Client: Which surface does this nanobody cover on its target, an archaeal Pcc1-like subunit of the KEOPS complex?

The target sequence is: MKKAKIEIVFDCEEEAKLVENSVKPEVRDNVPKSKVGMQRESNLLFLFIESEDVSSLRAACNSYLKWVDTVIRLRREMENLRKTTSL

The starting nanobody is: QVQLVETGGGLVQPGGSLRLSCTASGFTVGTYAMTWYRQAPGKQRELVAVIYGRAGVTNYTDSVRGRFTISRDNTKNMVYLQMNSLKPEDTAVYYCNVYGNGSWGQGTQVTVSS

Structure prediction before any mutation:
């Protein structure tokens, strides 16, 4: 059994909540080869990943971080457009 | 090959409604972040709405929140944008895309005018 603990620090609580809600169903539905837990405290998100071996652990970590990155990038794009509507 | 075809645009009066459709091929919409963008004449293309992966979590820019609804039909591999309470400021070409794709379809023109 191989384990990883990932702590992600967000700019604000709203971003962390969006990521938590977007990723939570992917965590719940991820079964036999890996066990995944998630906890948020304010602007912090913790992922706890246990896998049978290193290969499965790497794949699981990459998958969740890719989703986190997607959510962050799209939220920033929406916020940047609002903030750049005028000089 | 990823292809996205937008339909449903048209001319409407202020306060009217339109439903845009996006037909996707080359991938399955239900497991990706799907987006609607719009581009008004002389302006940069801007993100309008997102629907995320299996969760189906949605997000919107403040200018459309409460008026527009993004949705999808995974069995038809389609994404929709329901636009209500349309304003002249919503006039633009609307584009559907999958996050990370660098290619754009032709889009569909929405014109809100008296």
């Amino acid at each position: 059994m191989k384990k990883a603990k990932i702590e992600i620090v967000f700019d604000c609580e709203e971003e962390a909540k969006l990521v938590e809600n977007s990723v939570k169903p992917e965590v719940r539905d991820n079964v036999p080869k890996s066990k995944v837990g998630m906890q948020r405290e304010s602007n912090l998100l913790f992922l706890f990943i246990e896998s049978e071996d290193v290969s499965s652990l790497r794949a699981a970590c990459n998958s969740y971080l890719k989703w986190v990155d997607t959510v962050i990038r799209l939220r920033r794009e929406m916020e940047n457009l609002r903030k750049t509507t005028s000089l | 090959q990823v292809q996205l075809v937008e339909t449903g645009g048209g001319l409407v009066q202020p306060g009217g409604s339109l439903r845009l459709s996006c037909t996707a091929s080359g991938f399955t919409v239900g497991t990706y972040a799907m987006t609607w963008y719009r581009q008004a004449p002389g302006k940069q293309r801007e993100l309008v709405a997102v629907i995320y992966g299996r969760a189906g979590v949605t997000n919107y820019t403040d200018s459309v929140r409460g008026r527009f609804t993004i949705s999808r039909d995974n069995t038809k591999n389609m994404v929709y944008l329901q636009m209500n309470s349309l304003k002249p400021e919503d006039t633009a070409v609307y584009y559907c895309n999958v996050y990370g794709n660098g290619s754009w379809g032709q889009g569909t023109q929405v014109t809100v005018s008296s």

Consultant: It covers a helical face, running from the target's Leu18 to Asp29 and from Trp67 to Arg82, where hydrophobic side chains lie among charged ones. Numbering is sequential along each chain, not an antibody scheme. All structures and binding effects here are computed, not measured.

Client: Does the N59P variant, in CDR2, show enhanced predicted affinity over the starting design?

Consultant: No, greatly diminished. The binder's Asn59 rests against the target's Met78, but with proline no reliable bound arrangement emerges. Proline restricts the backbone and lacks an amide hydrogen, which may distort this strand.

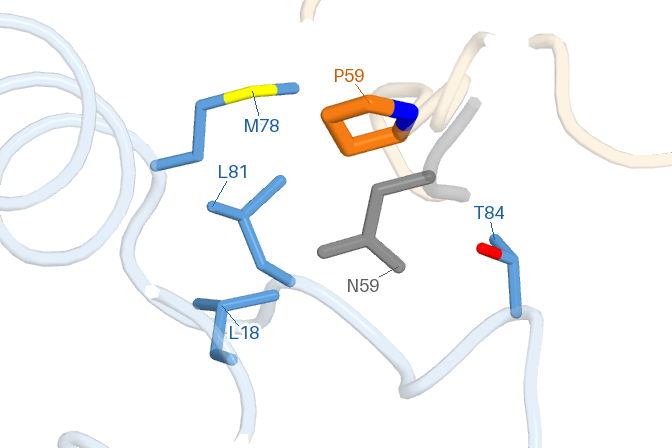
N59P beside the target's Leu18, Met78 and Leu81, with the old side chain gray, the new one orange and target residues blue. Throughout, dashed lines are the polar contacts of just the one model drawn; only those that persist from model to model count as bonds in the text.

Client: What would you expect V50I, also in CDR2, to do to binding?

Consultant: Probably weaken it greatly. Val50 fits against the target's Leu74 and Met78, whereas isoleucine yields no convincing complex. It is just as hydrophobic, so its extra carbon may simply lack room.

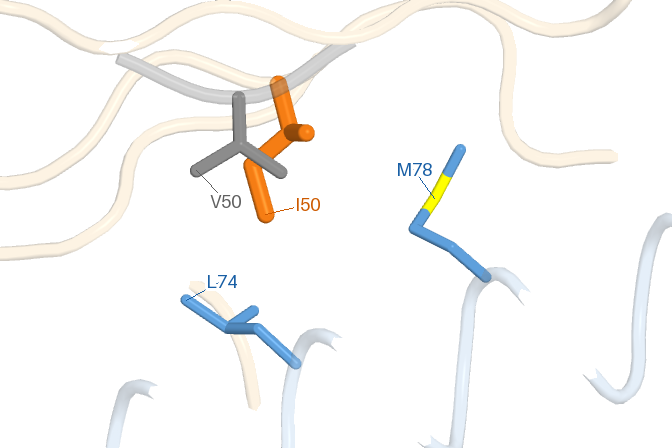
V50I with the target's Leu74 and Met78.

Client: Is V57T, in the same loop, likely to hurt the interaction?

Consultant: No, the predicted interaction stays about the same. Val57 touches the target's Asn21 and Ser22. Threonine, similar in shape, keeps the Ser22 contact and hydrogen-bonds to the Asn21 backbone. Elsewhere, the binder's Ala33 meets the target's Trp67 and its Arg54 pairs with Asp29, but its Arg65 nears the like-charged Arg82, perhaps offsetting those gains.

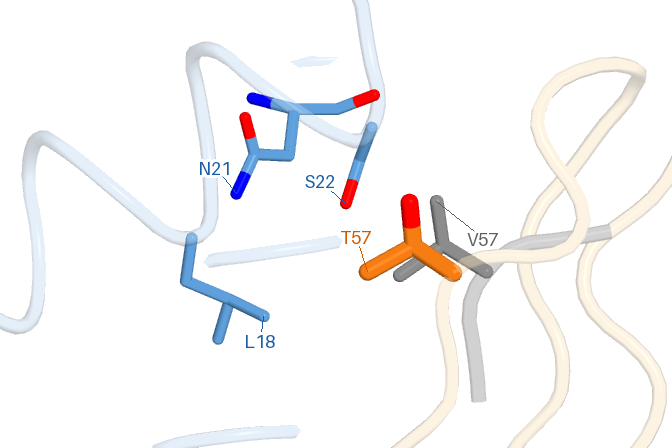
V57T with the target's Leu18, Asn21 and Ser22.

Client: Is V50N expected to be affinity-enhancing or affinity-reducing?

Consultant: Expected to be strongly reducing. Valine's contacts with the target's Leu74 and Met78 give way to an uncertain placement of the binder. A polar amide probably suits that greasy patch poorly. Together with isoleucine, this suggests both size and chemistry matter here.

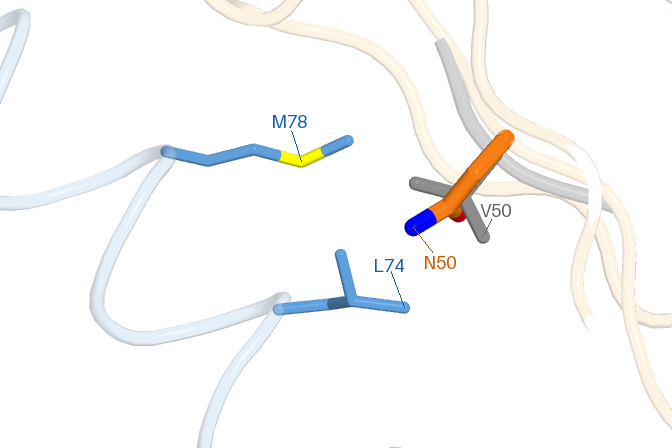
V50N, laid onto the earlier design's pose, with the target's Leu74 and Met78.

Client: Would the CDR2 variant A55S be expected to bind less well than the starting design?

Consultant: No, it is predicted to bind better, and it becomes the incumbent. Serine keeps alanine's contacts with the target's Ser22 and Pro25 and adds a hydrogen bond to the Ser22 backbone. That bond, at little cost in bulk, plausibly explains the gain, although the binder's Val50 loses touch with the target's Leu74.

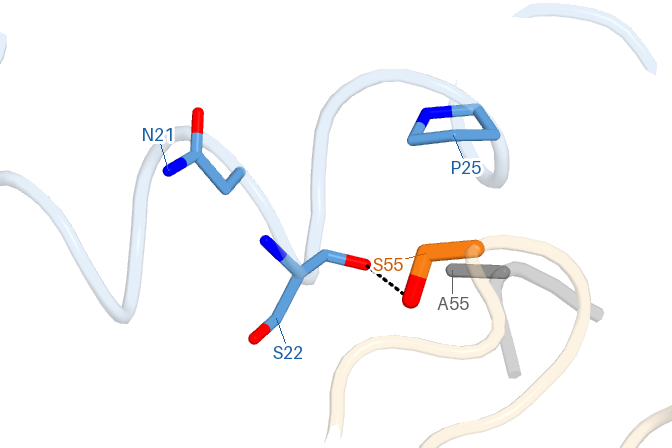
A55S with the target's Asn21, Ser22 and Pro25.

Client: Does N59M show enhanced predicted affinity over that incumbent?

Consultant: No, comparable. Asparagine touches only the target's Met78, while the long, flexible methionine also reaches Leu74 and Arg75. The binder's Val50 loses Met78, however, so the swap may just redistribute packing.

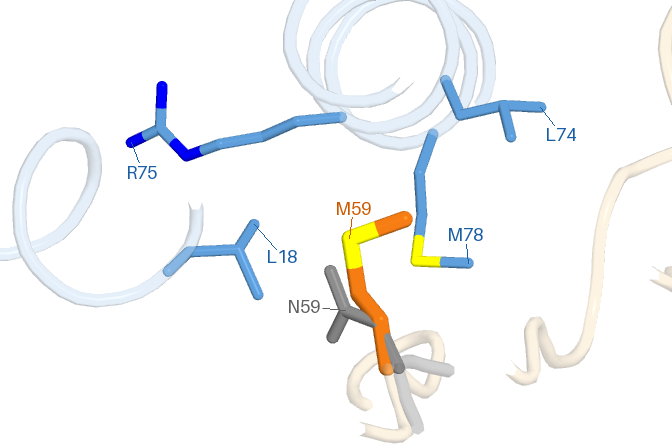
N59M with the target's Leu74, Arg75 and Met78.

Client: What would you expect V57L to do to binding?

Consultant: Probably weaken it. Leucine touches the target's Asn21 and Ser22 as valine does, but the binder's Tyr52 loses its Ser22 contact and Ser55 loses its hydrogen bond. The longer side chain may nudge the loop off the helix.

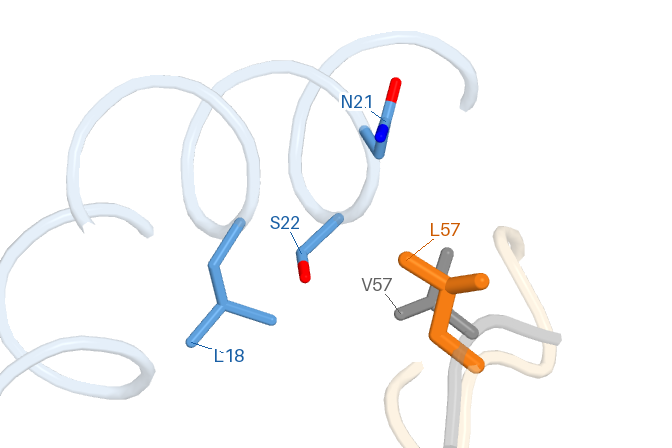
V57L with the target's Leu18, Asn21 and Ser22.

Client: Is N59T likely to hurt the interaction?

Consultant: No, it is predicted to help, and joins A55S in the incumbent. Threonine keeps asparagine's contact with the target's Met78 and adds Leu18, while the binder's Val50 shifts from Met78 to Leu74. A compact, branched side chain suits a strand, and its methyl group may suit these hydrophobic neighbours.

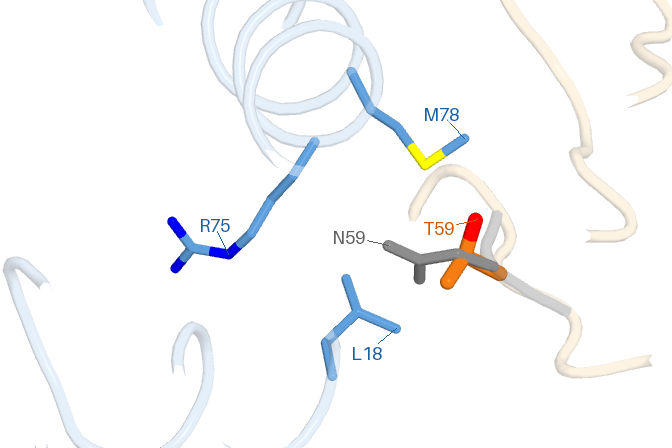
N59T with the target's Leu18, Arg75 and Met78.

Client: Is A33Y, in CDR1, expected to enhance or reduce affinity?

Consultant: Expected to reduce it sharply. Ala33 only grazes the target's Trp67, Thr70 and Leu74, whereas tyrosine presses against Thr70, Val71 and Leu74. The binder's Val50 regains Met78, but its Tyr99 loses Arg73. The ring may crowd the interface despite making more contact.

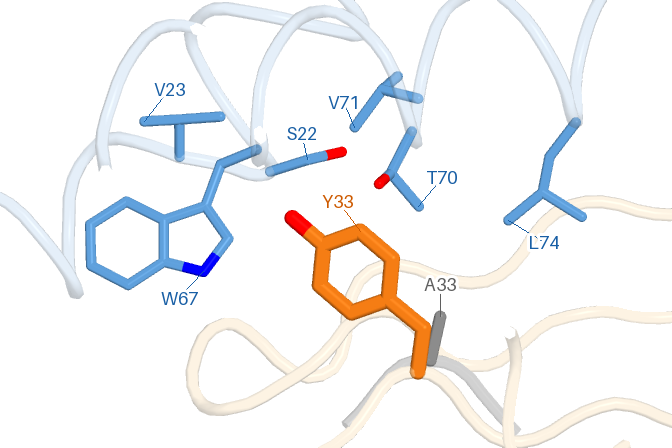
A33Y with the target's Trp67, Thr70, Val71 and Leu74.

Client: Would Y99I, in CDR3, be expected to bind less well than the incumbent?

Consultant: Yes, much weaker binding is predicted. Tyr99 lies across the target's Thr70, Arg73 and Leu74, and with isoleucine the complex cannot be modelled confidently. A branched aliphatic group may be a poor substitute for a flat ring on this partly polar patch.

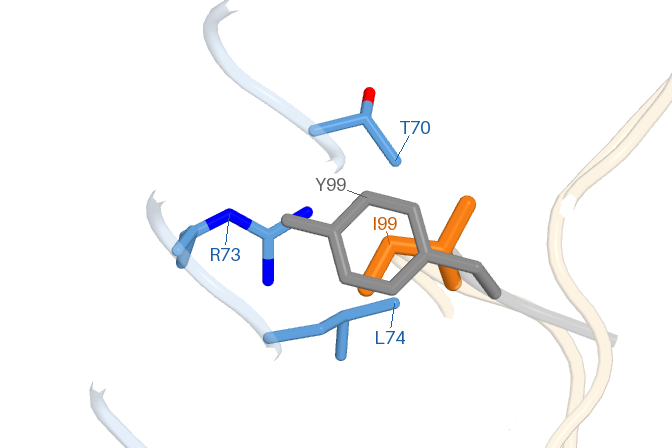
Y99I with the target's Thr70, Arg73 and Leu74.

Client: Does Y99L show enhanced predicted affinity over the incumbent?

Consultant: No, greatly diminished. Again no dependable pose replaces tyrosine's contacts with the target's Thr70, Arg73 and Leu74. Moving the branch point does not help, which suggests that hydrophobicity alone is insufficient.

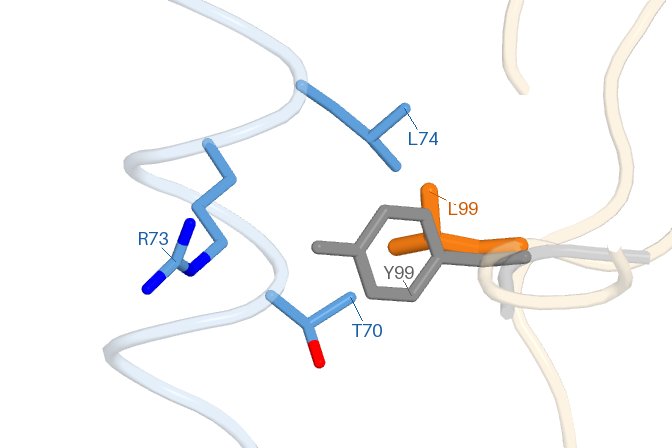
Y99L, laid onto the earlier design's pose, with the target's Thr70, Arg73 and Leu74.

Client: What would you expect the CDR1 swap Y32S to do to binding?

Consultant: Probably strengthen it, so it is carried forward with A55S and N59T. Tyrosine and serine both merely brush the target's Trp67, so the contacts do not explain the gain.

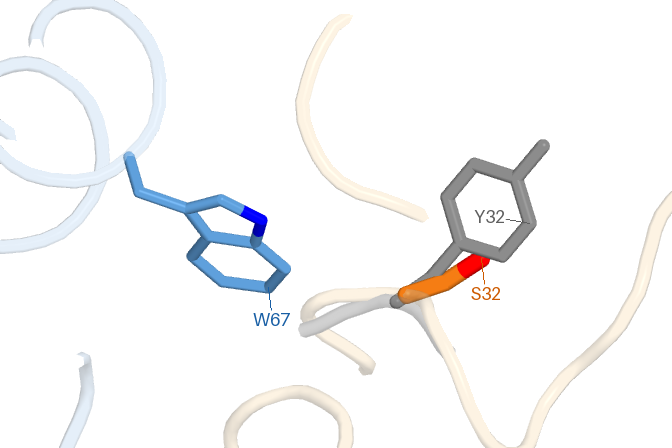
Y32S with the target's Trp67.

Client: Is T59Y likely to hurt the interaction?

Consultant: Yes, it is predicted to hurt considerably. Tyrosine touches the target's Leu18 and Met78 just as threonine does, but the binder's Arg54 loses its salt bridge to Asp29. The bulky, rigid ring may shift how CDR2 sits.

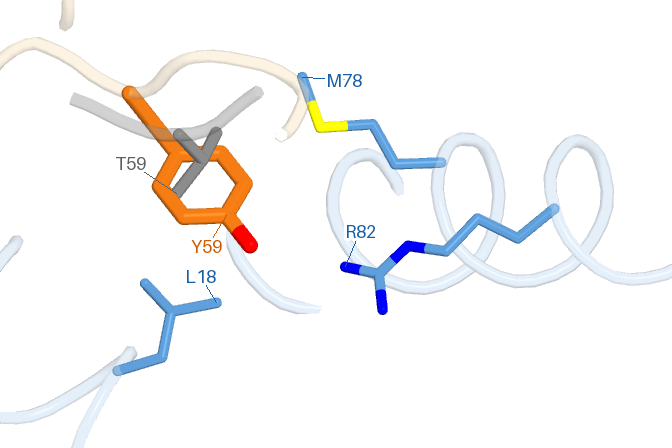
T59Y with the target's Leu18, Met78 and Arg82.

Client: Is V57H expected to enhance or reduce affinity?

Consultant: Expected to reduce it. Histidine keeps valine's contact with the target's Asn21 but loses Ser22. Taken with leucine and threonine, this points to a site that prefers a small side chain branched near the backbone.

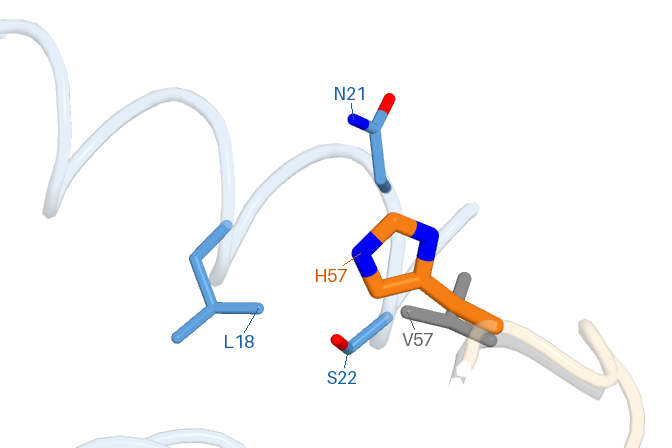
V57H with the target's Leu18, Asn21 and Ser22.

Client: Would G53S, in CDR2, be expected to bind less well than the incumbent?

Consultant: Yes, far weaker binding is predicted. Gly53 sits just within reach of the target's Glu26 and Trp67. Serine leans on Trp67, while the binder's Ala33 loses that residue and its Arg54 loses the Asp29 salt bridge. The loop may need glycine's small size or backbone freedom.

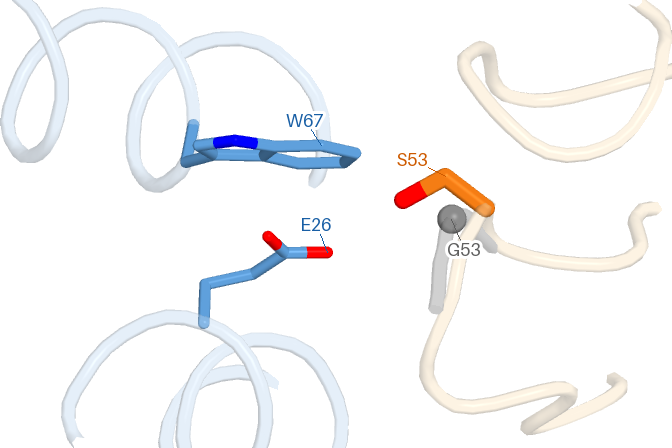
G53S with the target's Glu26 and Trp67.

Client: Does Y99H show enhanced predicted affinity over the incumbent?

Consultant: No, comparable, so tyrosine stays. Histidine keeps the contacts with the target's Thr70 and Leu74 but not Arg73, and the binder's Arg54 loses Asp29. A flat ring seems to supply what isoleucine and leucine cannot. Evidently, losing that salt bridge need not be costly by itself.

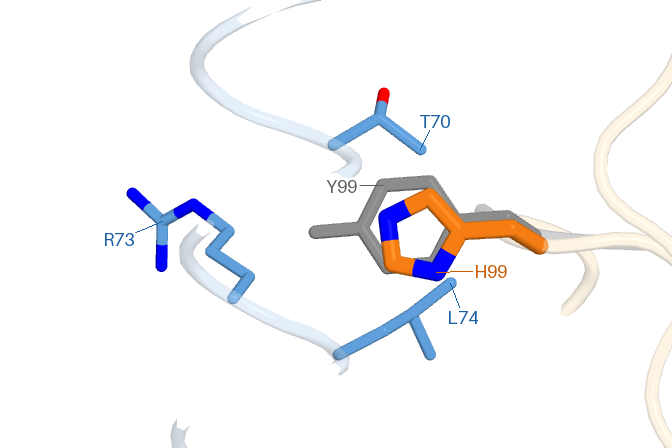
Y99H with the target's Thr70, Arg73 and Leu74.

Client: Which design comes out best overall?

Consultant: The one carrying Y32S, A55S and N59T. It is predicted to bind far better than the start, with moderate confidence in the modelled interface.

Its sequence is: QVQLVETGGGLVQPGGSLRLSCTASGFTVGTSAMTWYRQAPGKQRELVAVIYGRSGVTTYTDSVRGRFTISRDNTKNMVYLQMNSLKPEDTAVYYCNVYGNGSWGQGTQVTVSS

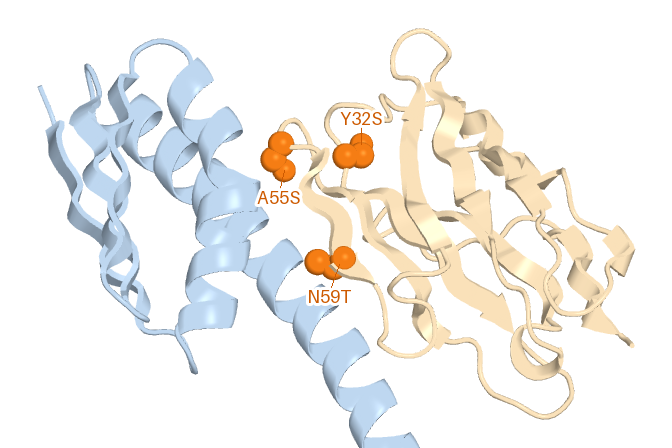
The final complex, with the target pale blue, the binder pale orange and the side chains that differ from the start as orange spheres.

Client: What does this target want from a binder?

Consultant: The predictions favor a close hydrophobic fit against the target's Leu18, Val71, Leu74 and Met78, supplied by the binder's Leu47, Val50, Tyr52 and Thr59. They favor a flat ring at binder position 99, tyrosine or histidine, over the target's Thr70 and Leu74. Beside the target's Ser22, they favor serine at 55 for its hydrogen bond and valine or threonine at 57. Near its Trp67, they favor small residues: Ser32, Ala33 and Gly53.

Around that core, the binder's Arg54 pairs with the target's Glu26 and Asp29, Tyr37 hydrogen-bonds to Glu77, and Asp62 pairs with Arg82, though no swap tests these directly. The predictions disfavor added bulk at binder positions 33, 50, 53 and 57, asparagine at 50, proline or tyrosine at 59, and branched aliphatic side chains at 99.